# Redesigning a minibinder against a Chryseobacterium peptidase A2 domain-containing protein

The target was a peptidase A2 domain-containing protein from Chryseobacterium.

Target sequence: MKHVVTFLVLLFYIAVSAQKAPTILPFSLENNSIYVHCKVNETDSIKFLFDTGADGSVININSKKKVPLQIGGKSQNRGSNGTNTVDYSNHNTIQFGDIQKKEIQFTLIPYESAHFDGVFGTDLMKGKTIEINYHKKEIRFMKKATSLLIWQDMRK

Starting binder sequence: MDSLILSFDELSPDRFKFELIASSEPGGKIKEQRISAEVPKSDMSREFRAGLQEVFRRLEALA

This is the structural model for those sequences.
């Protein structure tokens, strides 16, 4: 019984190891915040705050001249002073590394004195295992796998 | 801290699971801290952020 389970685990590991190469996205670390570059709707690369605490992704209203967006309606945004109505844009495409995601909704928020063009939220991270490597300053996006085995391989 | 691994799983429309693995290699020895949680979707942002802070805190305490 134990040998069959061990054998099946090894077969699963081999199959997982044959997955496509992970997407690698370089980042900059500025005041303990992570920034990445993405393209939205065939733009030049623009700067995103990588925020694991944000449910949805955002485009800074002050950057809308850089990003061709259609206003799709209004939504409510929770701020420090309660809920405010903000615009949103639907049917967007974002590219980061070799990943492309279609049908993305962006909330449009004015960020005062921000040097970033958008917020990269968890809506763009779902279905992936993500490694943030602070030494290399790289983010890897991987299909779900046994993390210990992948972790050991990445340390070589 | 050298690396952070994150994953998100939707268990049902109202429940999410996340896993966090923080690691460092001080002096060539790997130190690792893990946190996982199953939370309601409405709590996901708060609980994930709290888990992130805690896994960093635990790893720093081992240094």
């Amino acid at each position: 019984m134990k040998h069959v389970v061990t054998f099946l685990v090894l077969l699963f590991y081999i199959a997982v190891s044959a997955q496509k190469a992970p997407t690698i996205l370089p980042f900059s670390l500025e005041n303990n915040s992570i920034y990445v570059h993405c393209k939205v709707n065939e733009t030049d690369s623009i700067k995103f705050l990588f925020d694991t605490g944000a449910d949805g992704s955002v485009i800074n209203i002050n950057s809308k001249k850089k990003v061709p967006l259609q206003i799709g309606g209004k939504s409510q945004n929770r701020g420090s002073n309660g809920t405010n109505t903000v615009d949103y844009s639907n049917h967007n495409t974002i590219q980061f590394g070799d990943i492309q995601k279609k049908e993305i909704q962006f909330t449009l928020i004015p960020y005062e004195s921000a040097h970033f063009d958008g917020v990269f939220g968890t809506d763009l991270m779902k279905g992936k295992t993500i490694e943030i490597n602070y030494h290399k300053k790289e983010i890897r996006f991987m299909k779900k796998a046994t993390s210990l085995l992948i972790w050991q391989d990445m340390r070589k | 801290m050298d690396s952070l691994i994150l994953s998100f799983d939707e268990l049902s429309p109202d429940r999410f699971k996340f896993e966090l693995i923080a690691s460092s290699e001080p002096g060539g020895k790997i130190k690792e801290q893990r946190i996982s949680a199953e939370v309601p979707k409405s709590d996901m942002s708060r609980e994930f952020r709290a888990g992130l802070q805690e896994v960093f805190r635990r790893l720093e305490a081992l240094a």

All structures and binding effects described here were computed, not measured.

## Design 1: Glu32→Asn

The Glu32→Asn variant had a predicted affinity similar to that of the starting binder, the first baseline. On binder strand 3, glutamate had only grazed target Trp151, and asparagine only grazed target Met154. The pose shifted and added packing elsewhere without a net benefit, so the baseline stayed.

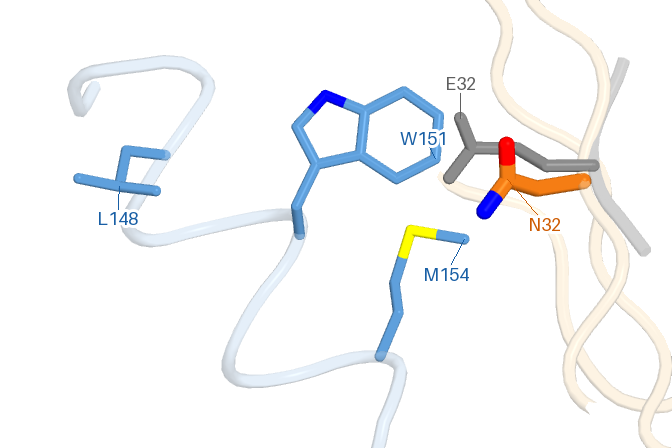
Glu32→Asn, with the old side chain in gray, the new one in orange, and target Leu148, Trp151 and Met154 in blue. The close-ups each come from a single predicted structure, whose polar contacts are dashed; the description keeps to bonds found in a majority of the models.

## Design 2: Arg49→Tyr

With Arg49→Tyr in place, predicted binding fell. Arginine, on the binder's helix, had made only glancing contact with target Gly53. The variant could not be placed reliably on the target, so its contacts offered no explanation. The change was dropped.

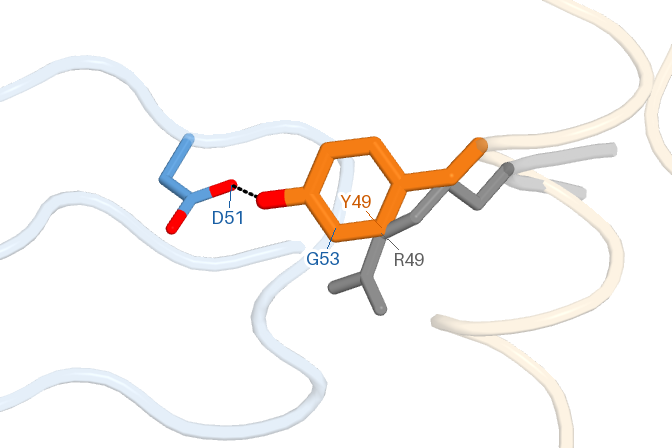
Arg49→Tyr with target Asp51 and Gly53.

## Design 3: Leu6→Phe

The Leu6→Phe variant was modelled as a greatly improved binder. On binder strand 1, leucine had packed against target Ile130 and shared a backbone hydrogen bond with it. Phenylalanine kept both interactions and also reached target Phe50, Thr52, Met125 and Ile132. Its larger ring probably filled a mostly hydrophobic pocket that leucine had left partly empty. This design became the baseline.

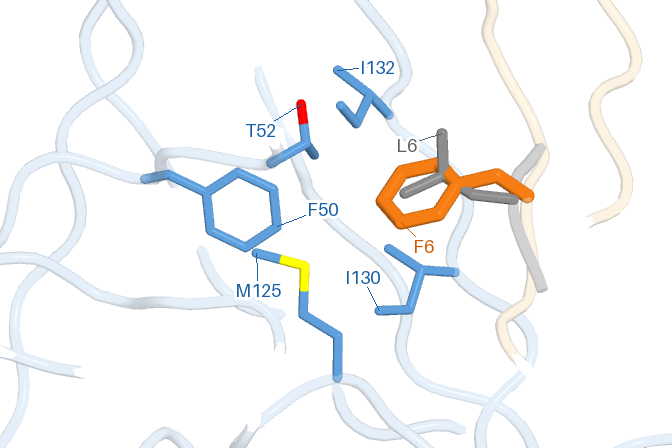
Leu6→Phe with target Phe50, Thr52, Met125, Ile130 and Ile132.

## Design 4: Ser7→Gln

Ser7→Gln was predicted to be favorable for binding. The short serine on binder strand 1 had scarcely reached target Lys128, Thr129 and Lys144. Glutamine hydrogen-bonded to target Thr129 and the Ala145 backbone and lay against Leu148, suggesting that its extra length brought a polar group within reach of partners. Binder Ile21 and Arg34 also gained packing, and the change was kept.

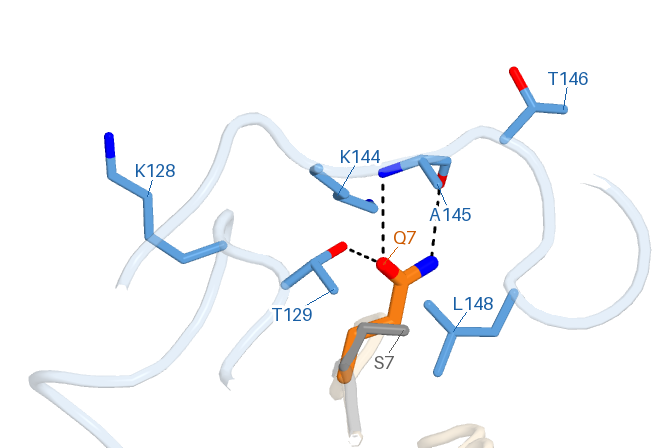
Ser7→Gln with target Thr129, Lys144, Ala145 and Leu148.

## Design 5: Phe16→Glu, Leu20→Val and Met44→Leu

The computed verdict on Phe16→Glu, Leu20→Val and Met44→Leu was improved binding. On binder strand 2, Phe16 had rested against target Lys126, whereas glutamate met its positive charge with a salt bridge. Binder Val20, like the leucine before it, only brushed target Leu148. On the binder's helix, Leu44 gave up methionine's packing against target Thr122.

Binder Phe8 also gained contacts with target Lys126 and Lys144, while Phe6 lost its packing against target Thr52. The salt bridge plausibly helped, but no change was tested alone. All three entered the baseline.

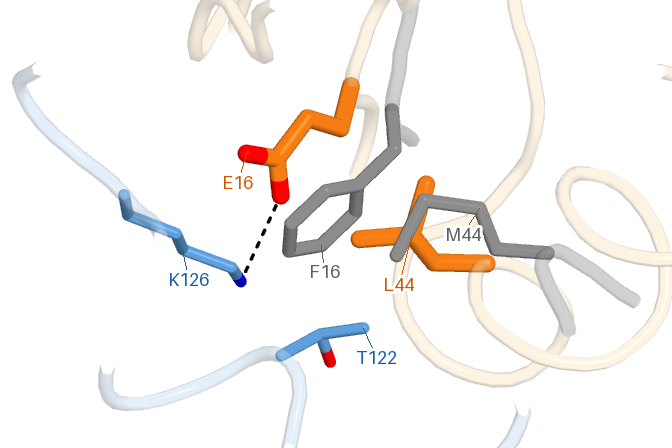
Phe16→Glu and Met44→Leu with target Thr122 and Lys126.

## Design 6: Ser45→Ile and Arg49→Gln

The variant with Ser45→Ile and Arg49→Gln had higher predicted affinity than the baseline. Both positions lay on the binder's helix. Isoleucine gave up serine's hydrogen bonds to target Asp55 and Thr122 but packed against both, as well as Gly53. Where arginine had lacked a stable partner, glutamine hydrogen-bonded to the side chain and backbone of target Thr52 and touched Gly53.

An amide can suit a loop with exposed backbone groups, though either change could have supplied the gain. Both were carried forward.

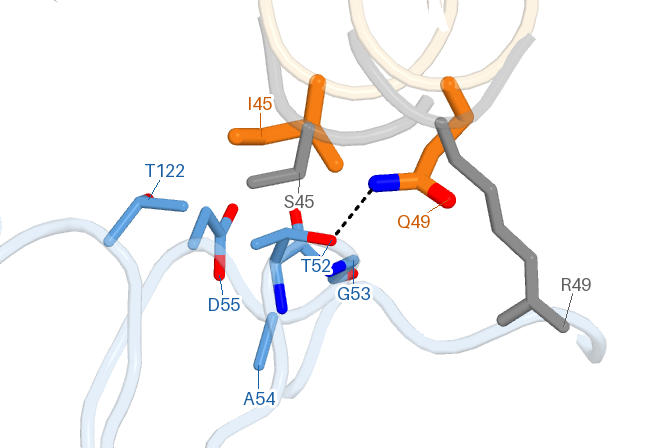
Ser45→Ile and Arg49→Gln with target Thr52, Gly53, Asp55 and Thr122.

## Design 7: Ile5→Ala, Arg34→Pro and Ser36→Ala

With Ile5→Ala, Arg34→Pro and Ser36→Ala in place, predicted binding fell sharply. Binder Ile5 had packed against target Glu131, Leu148 and Trp151. On binder strand 3, Arg34 had hydrogen-bonded to the target backbone at Leu149 and Trp151, while Ser36 had no lasting contact.

No reliable pose emerged. Alanine may have removed useful packing, and proline, which lacks a backbone NH, may have disturbed the strand. The baseline was retained.

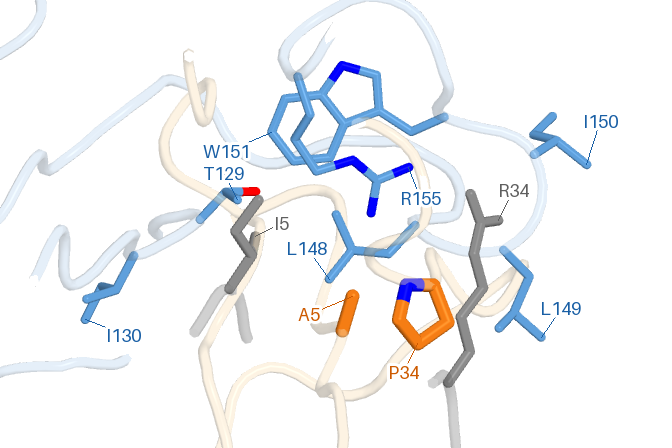
Ile5→Ala and Arg34→Pro laid onto the baseline pose, with target Leu148, Leu149 and Trp151.

## Design 8: Leu4→Tyr, Ile5→His and Ser23→Gln

The variant with Leu4→Tyr, Ile5→His and Ser23→Gln was modelled as equivalent to the baseline. On binder strand 1, Tyr4 preserved the backbone bond and packing with target Ile132 and added Tyr134. Binder His5 still touched target Glu131 but lost Leu148 and Trp151, while binder position 23 made little contact either way. Gains and losses may have cancelled, and none of the changes was kept.

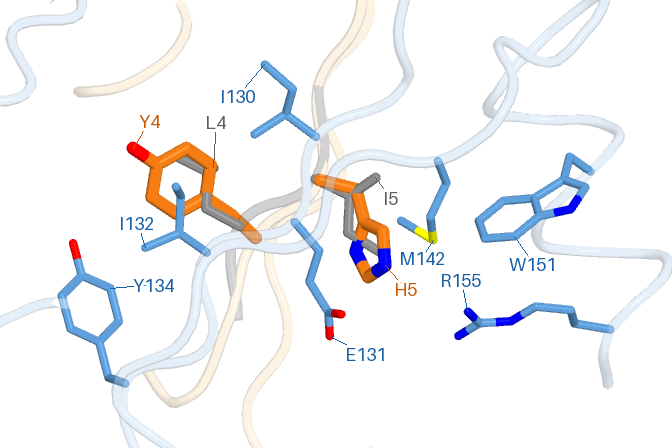
Leu4→Tyr and Ile5→His with target Glu131, Ile132, Tyr134 and Trp151.

## Design 9: Ile5→Ala, Gln7→Pro and Ile21→Leu

Together, Ile5→Ala, Gln7→Pro and Ile21→Leu were strongly unfavorable for predicted binding. All three original binder residues had touched target Leu148, and Gln7 had also supplied hydrogen bonds. The variant's placement was too uncertain to read contacts from. A proline within the strand that paired with the target was a plausible cause, as was the smaller side chain at position 5. The design was discarded.

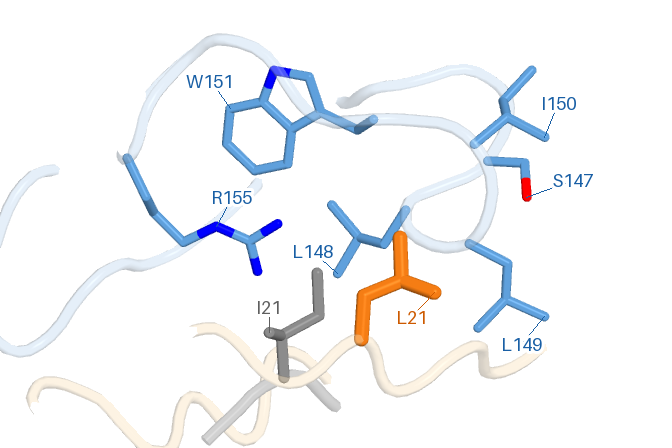
Ile21→Leu laid onto the baseline pose, with target Leu148, Leu149 and Trp151.

## Design 10: Ser3→Lys, Glu16→Tyr and Arg34→Pro

For Ser3→Lys, Glu16→Tyr and Arg34→Pro, the computed verdict was worsened binding. Lys3, on binder strand 1, gained a salt bridge to target Glu131, but binder Tyr16 replaced the one to target Lys126 with a hydrogen bond and packing. Binder Pro34 lay against target Leu148 and Leu149 without arginine's hydrogen bonds. The lost polar interactions may have outweighed the new contacts, and the baseline stood.

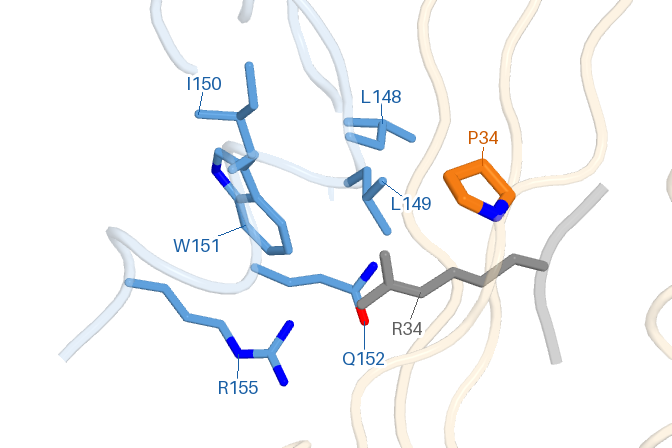
Arg34→Pro with target Leu148, Leu149, Trp151 and Arg155.

## Design 11: Ile5→Phe

The Ile5→Phe variant had a predicted affinity close to the baseline's. The ring kept isoleucine's contacts with target Glu131, Leu148 and Trp151 and extended to Met142 and Arg155. Isoleucine apparently already provided the useful packing at this strand 1 position, a reminder that wider contact need not improve a design. Isoleucine stayed.

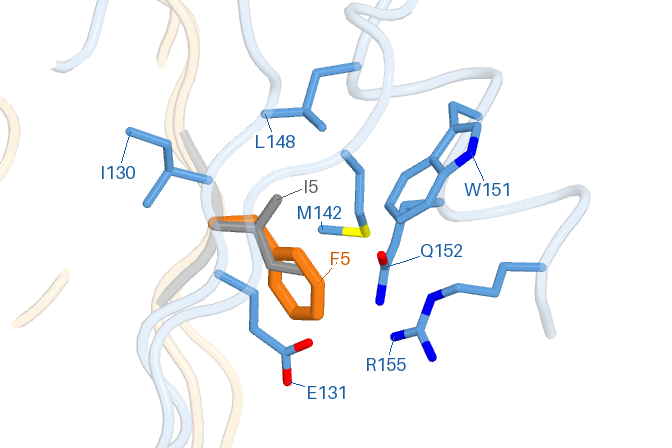
Ile5→Phe with target Glu131, Met142, Leu148, Trp151 and Arg155.

## Design 12: Lys17→Arg and Arg34→Pro

With Lys17→Arg and Arg34→Pro in place, modelled binding weakened. Position 17, on binder strand 2, had no persistent target contact with either side chain. Proline again traded arginine's hydrogen bonds to the target backbone for packing against target Leu148 and Leu149. That made it the likelier cause, although it was not tested alone. Neither change was adopted.

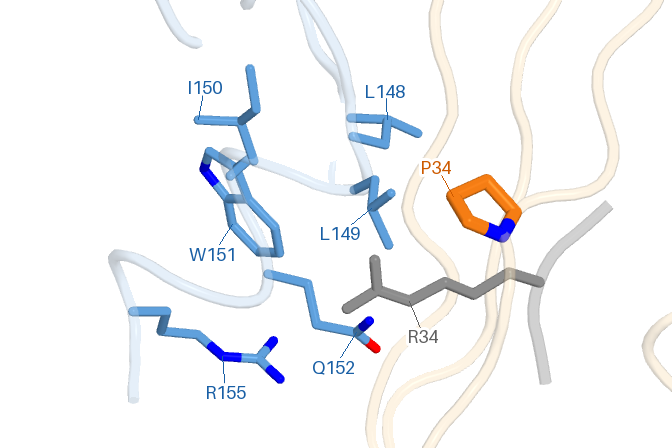
Arg34→Pro with target Leu148, Leu149 and Trp151.

## Design 13: Glu32→Gln

The Glu32→Gln variant behaved like the baseline in the prediction. Removing the charge on binder strand 3 cost a salt bridge to target Arg155, while glutamine and binder Ile21 both gained packing against target Gln152. The bridge was presumably either worth little or offset by that packing. Glutamate remained.

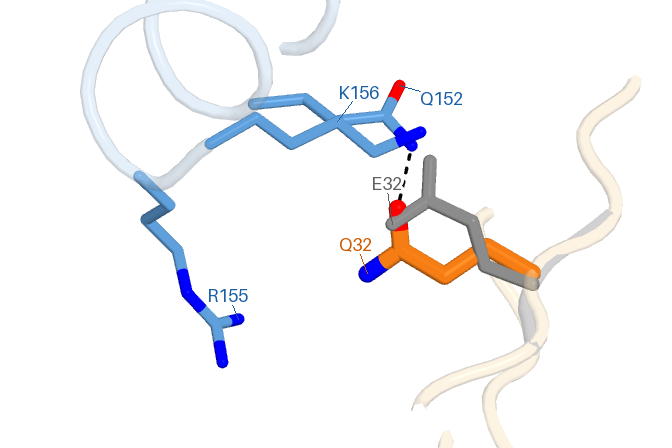
Glu32→Gln with target Gln152 and Arg155.

## Design 14: Gln49→Tyr

Gln49→Tyr was predicted to be unfavorable for binding. Glutamine's hydrogen bonds to target Thr52 and its contact with Gly53 disappeared, and tyrosine found no stable partner. Together with design 2, this suggested that a bulky, rigid ring fitted poorly where the binder's helix met this target loop. Glutamine was retained.

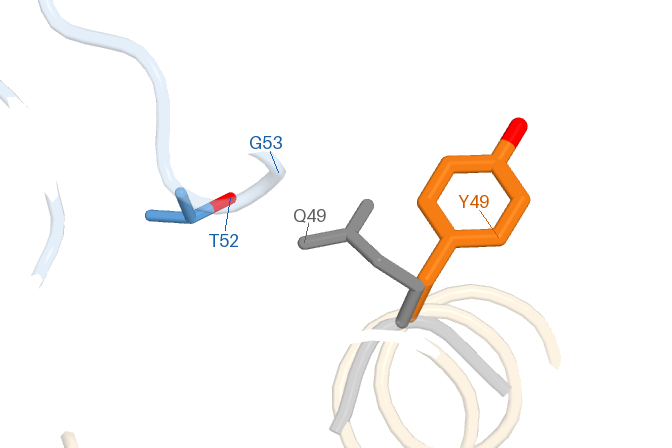
Gln49→Tyr with target Thr52 and Gly53.

## Design 15: Leu52→Ala

The computed verdict on Leu52→Ala in the binder was steady binding. This helix leucine had only skimmed target Thr52, and alanine made no lasting contact. Although contacts shifted elsewhere, the larger side chain seemed to add little at the interface. The baseline was unchanged.

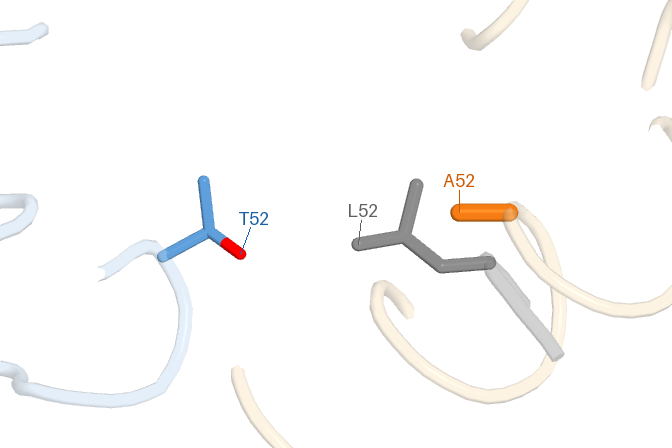
Binder Leu52→Ala with target Thr52.

## Design 16: Asp9→Tyr

For the Asp9→Tyr variant, predicted affinity was similar to the baseline's. Aspartate, on binder strand 1, had packed against target Lys144 and formed a salt bridge with it. Tyrosine instead hydrogen-bonded to the backbone of target Leu148, and binder Ile21 and Glu32 gained contacts, perhaps making up for the loss. The change was not kept.

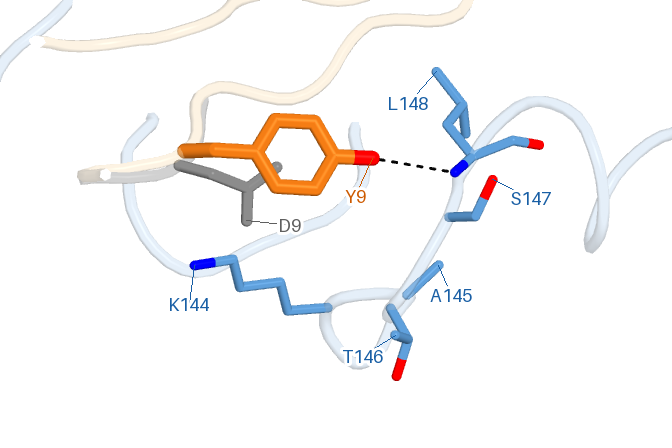
Asp9→Tyr with target Lys144 and Leu148.

## Design 17: Leu4→Gln

With Leu4→Gln in place, predicted binding fell. Glutamine kept the backbone bond and packing with target Ile132 and even added a hydrogen bond to Tyr134, so the contacts alone did not explain the result. Burying a polar amide beside hydrophobic residues may have cost more than that bond repaid, consistent with the largely nonpolar tyrosine ring tolerated in design 8. Leucine stayed.

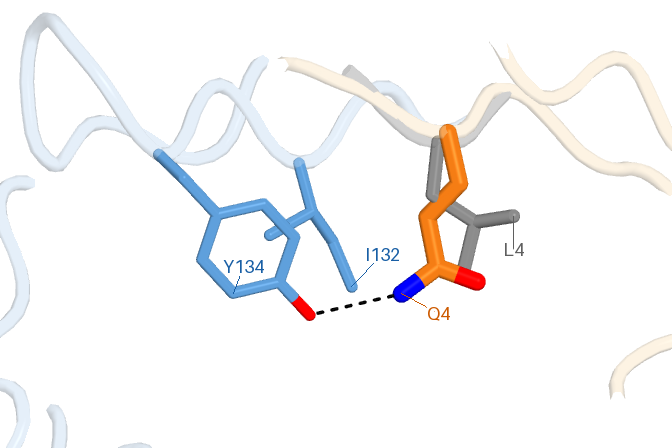
Leu4→Gln with target Ile132 and Tyr134.

## Design 18: Glu16→Tyr, Glu19→Met and Phe48→Leu

The variant with Glu16→Tyr, Glu19→Met and Phe48→Leu was modelled as a compromised binder. On binder strand 2, Tyr16 lost the salt bridge to target Lys126, and Met19 lost glutamate's hydrogen bonds to target Ser147 and the Leu148 backbone. On the binder's helix, Leu48 hardly reached target Thr52, where phenylalanine had packed. Any of these losses could have mattered, and the design was set aside.

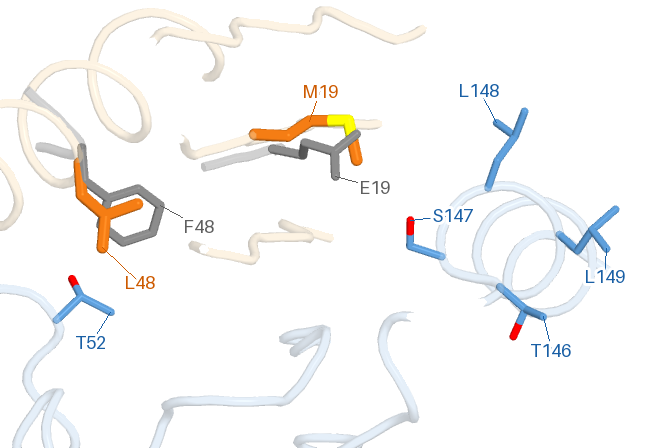
Glu19→Met and Phe48→Leu with target Thr52, Ser147 and Leu148.

## What the predictions favored

Design 6 was the best overall, with far better predicted binding than the starting binder and a confidently modelled interface. It carried Leu6→Phe, Ser7→Gln, Phe16→Glu, Leu20→Val, Met44→Leu, Ser45→Ile and Arg49→Gln.

Final binder sequence: MDSLIFQFDELSPDREKFEVIASSEPGGKIKEQRISAEVPKSDLIREFQAGLQEVFRRLEALA

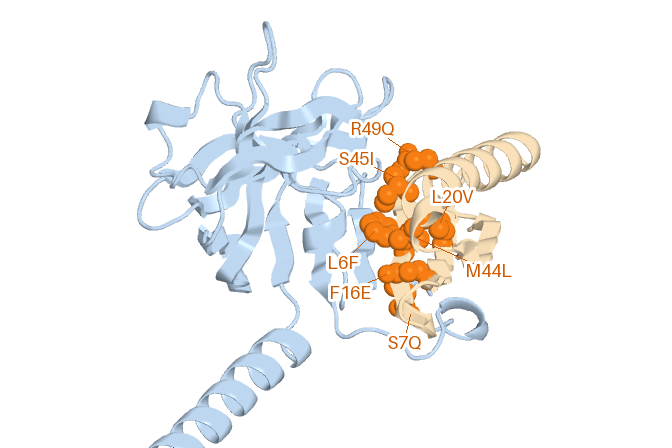
The final complex, with the target in pale blue, the binder in pale orange, and side chains that differ from the start as orange spheres.

The predictions favored a binder whose first strand paired with the target backbone at Ile130, Ile132 and Tyr134. Along that binder strand, the clearest preferences were an aromatic ring at position 6 for the hydrophobic pocket, a long hydrogen-bonding side chain at 7, and a largely nonpolar one at 4. Isoleucine and phenylalanine served about equally at 5.

On the binder's helix, the favored combination set Ile45, Phe48 and the amide of Gln49 against the target loop from Thr52 to Asp55. Binder Glu16 supplied a negative charge for target Lys126, while binder Glu19 and Arg34 hydrogen-bonded to the target loop from Ser147 to Trp151. Except at position 49, the evidence for these residues came only from combined changes. Binder positions 9, 32 and 52 tolerated the substitutions tried.

The predictions argued against tyrosine at binder position 49 and glutamine at 4. Less directly, they also argued against proline at strand positions 7 and 34, alanine at 5, and removing the acidic side chains at 16 and 19.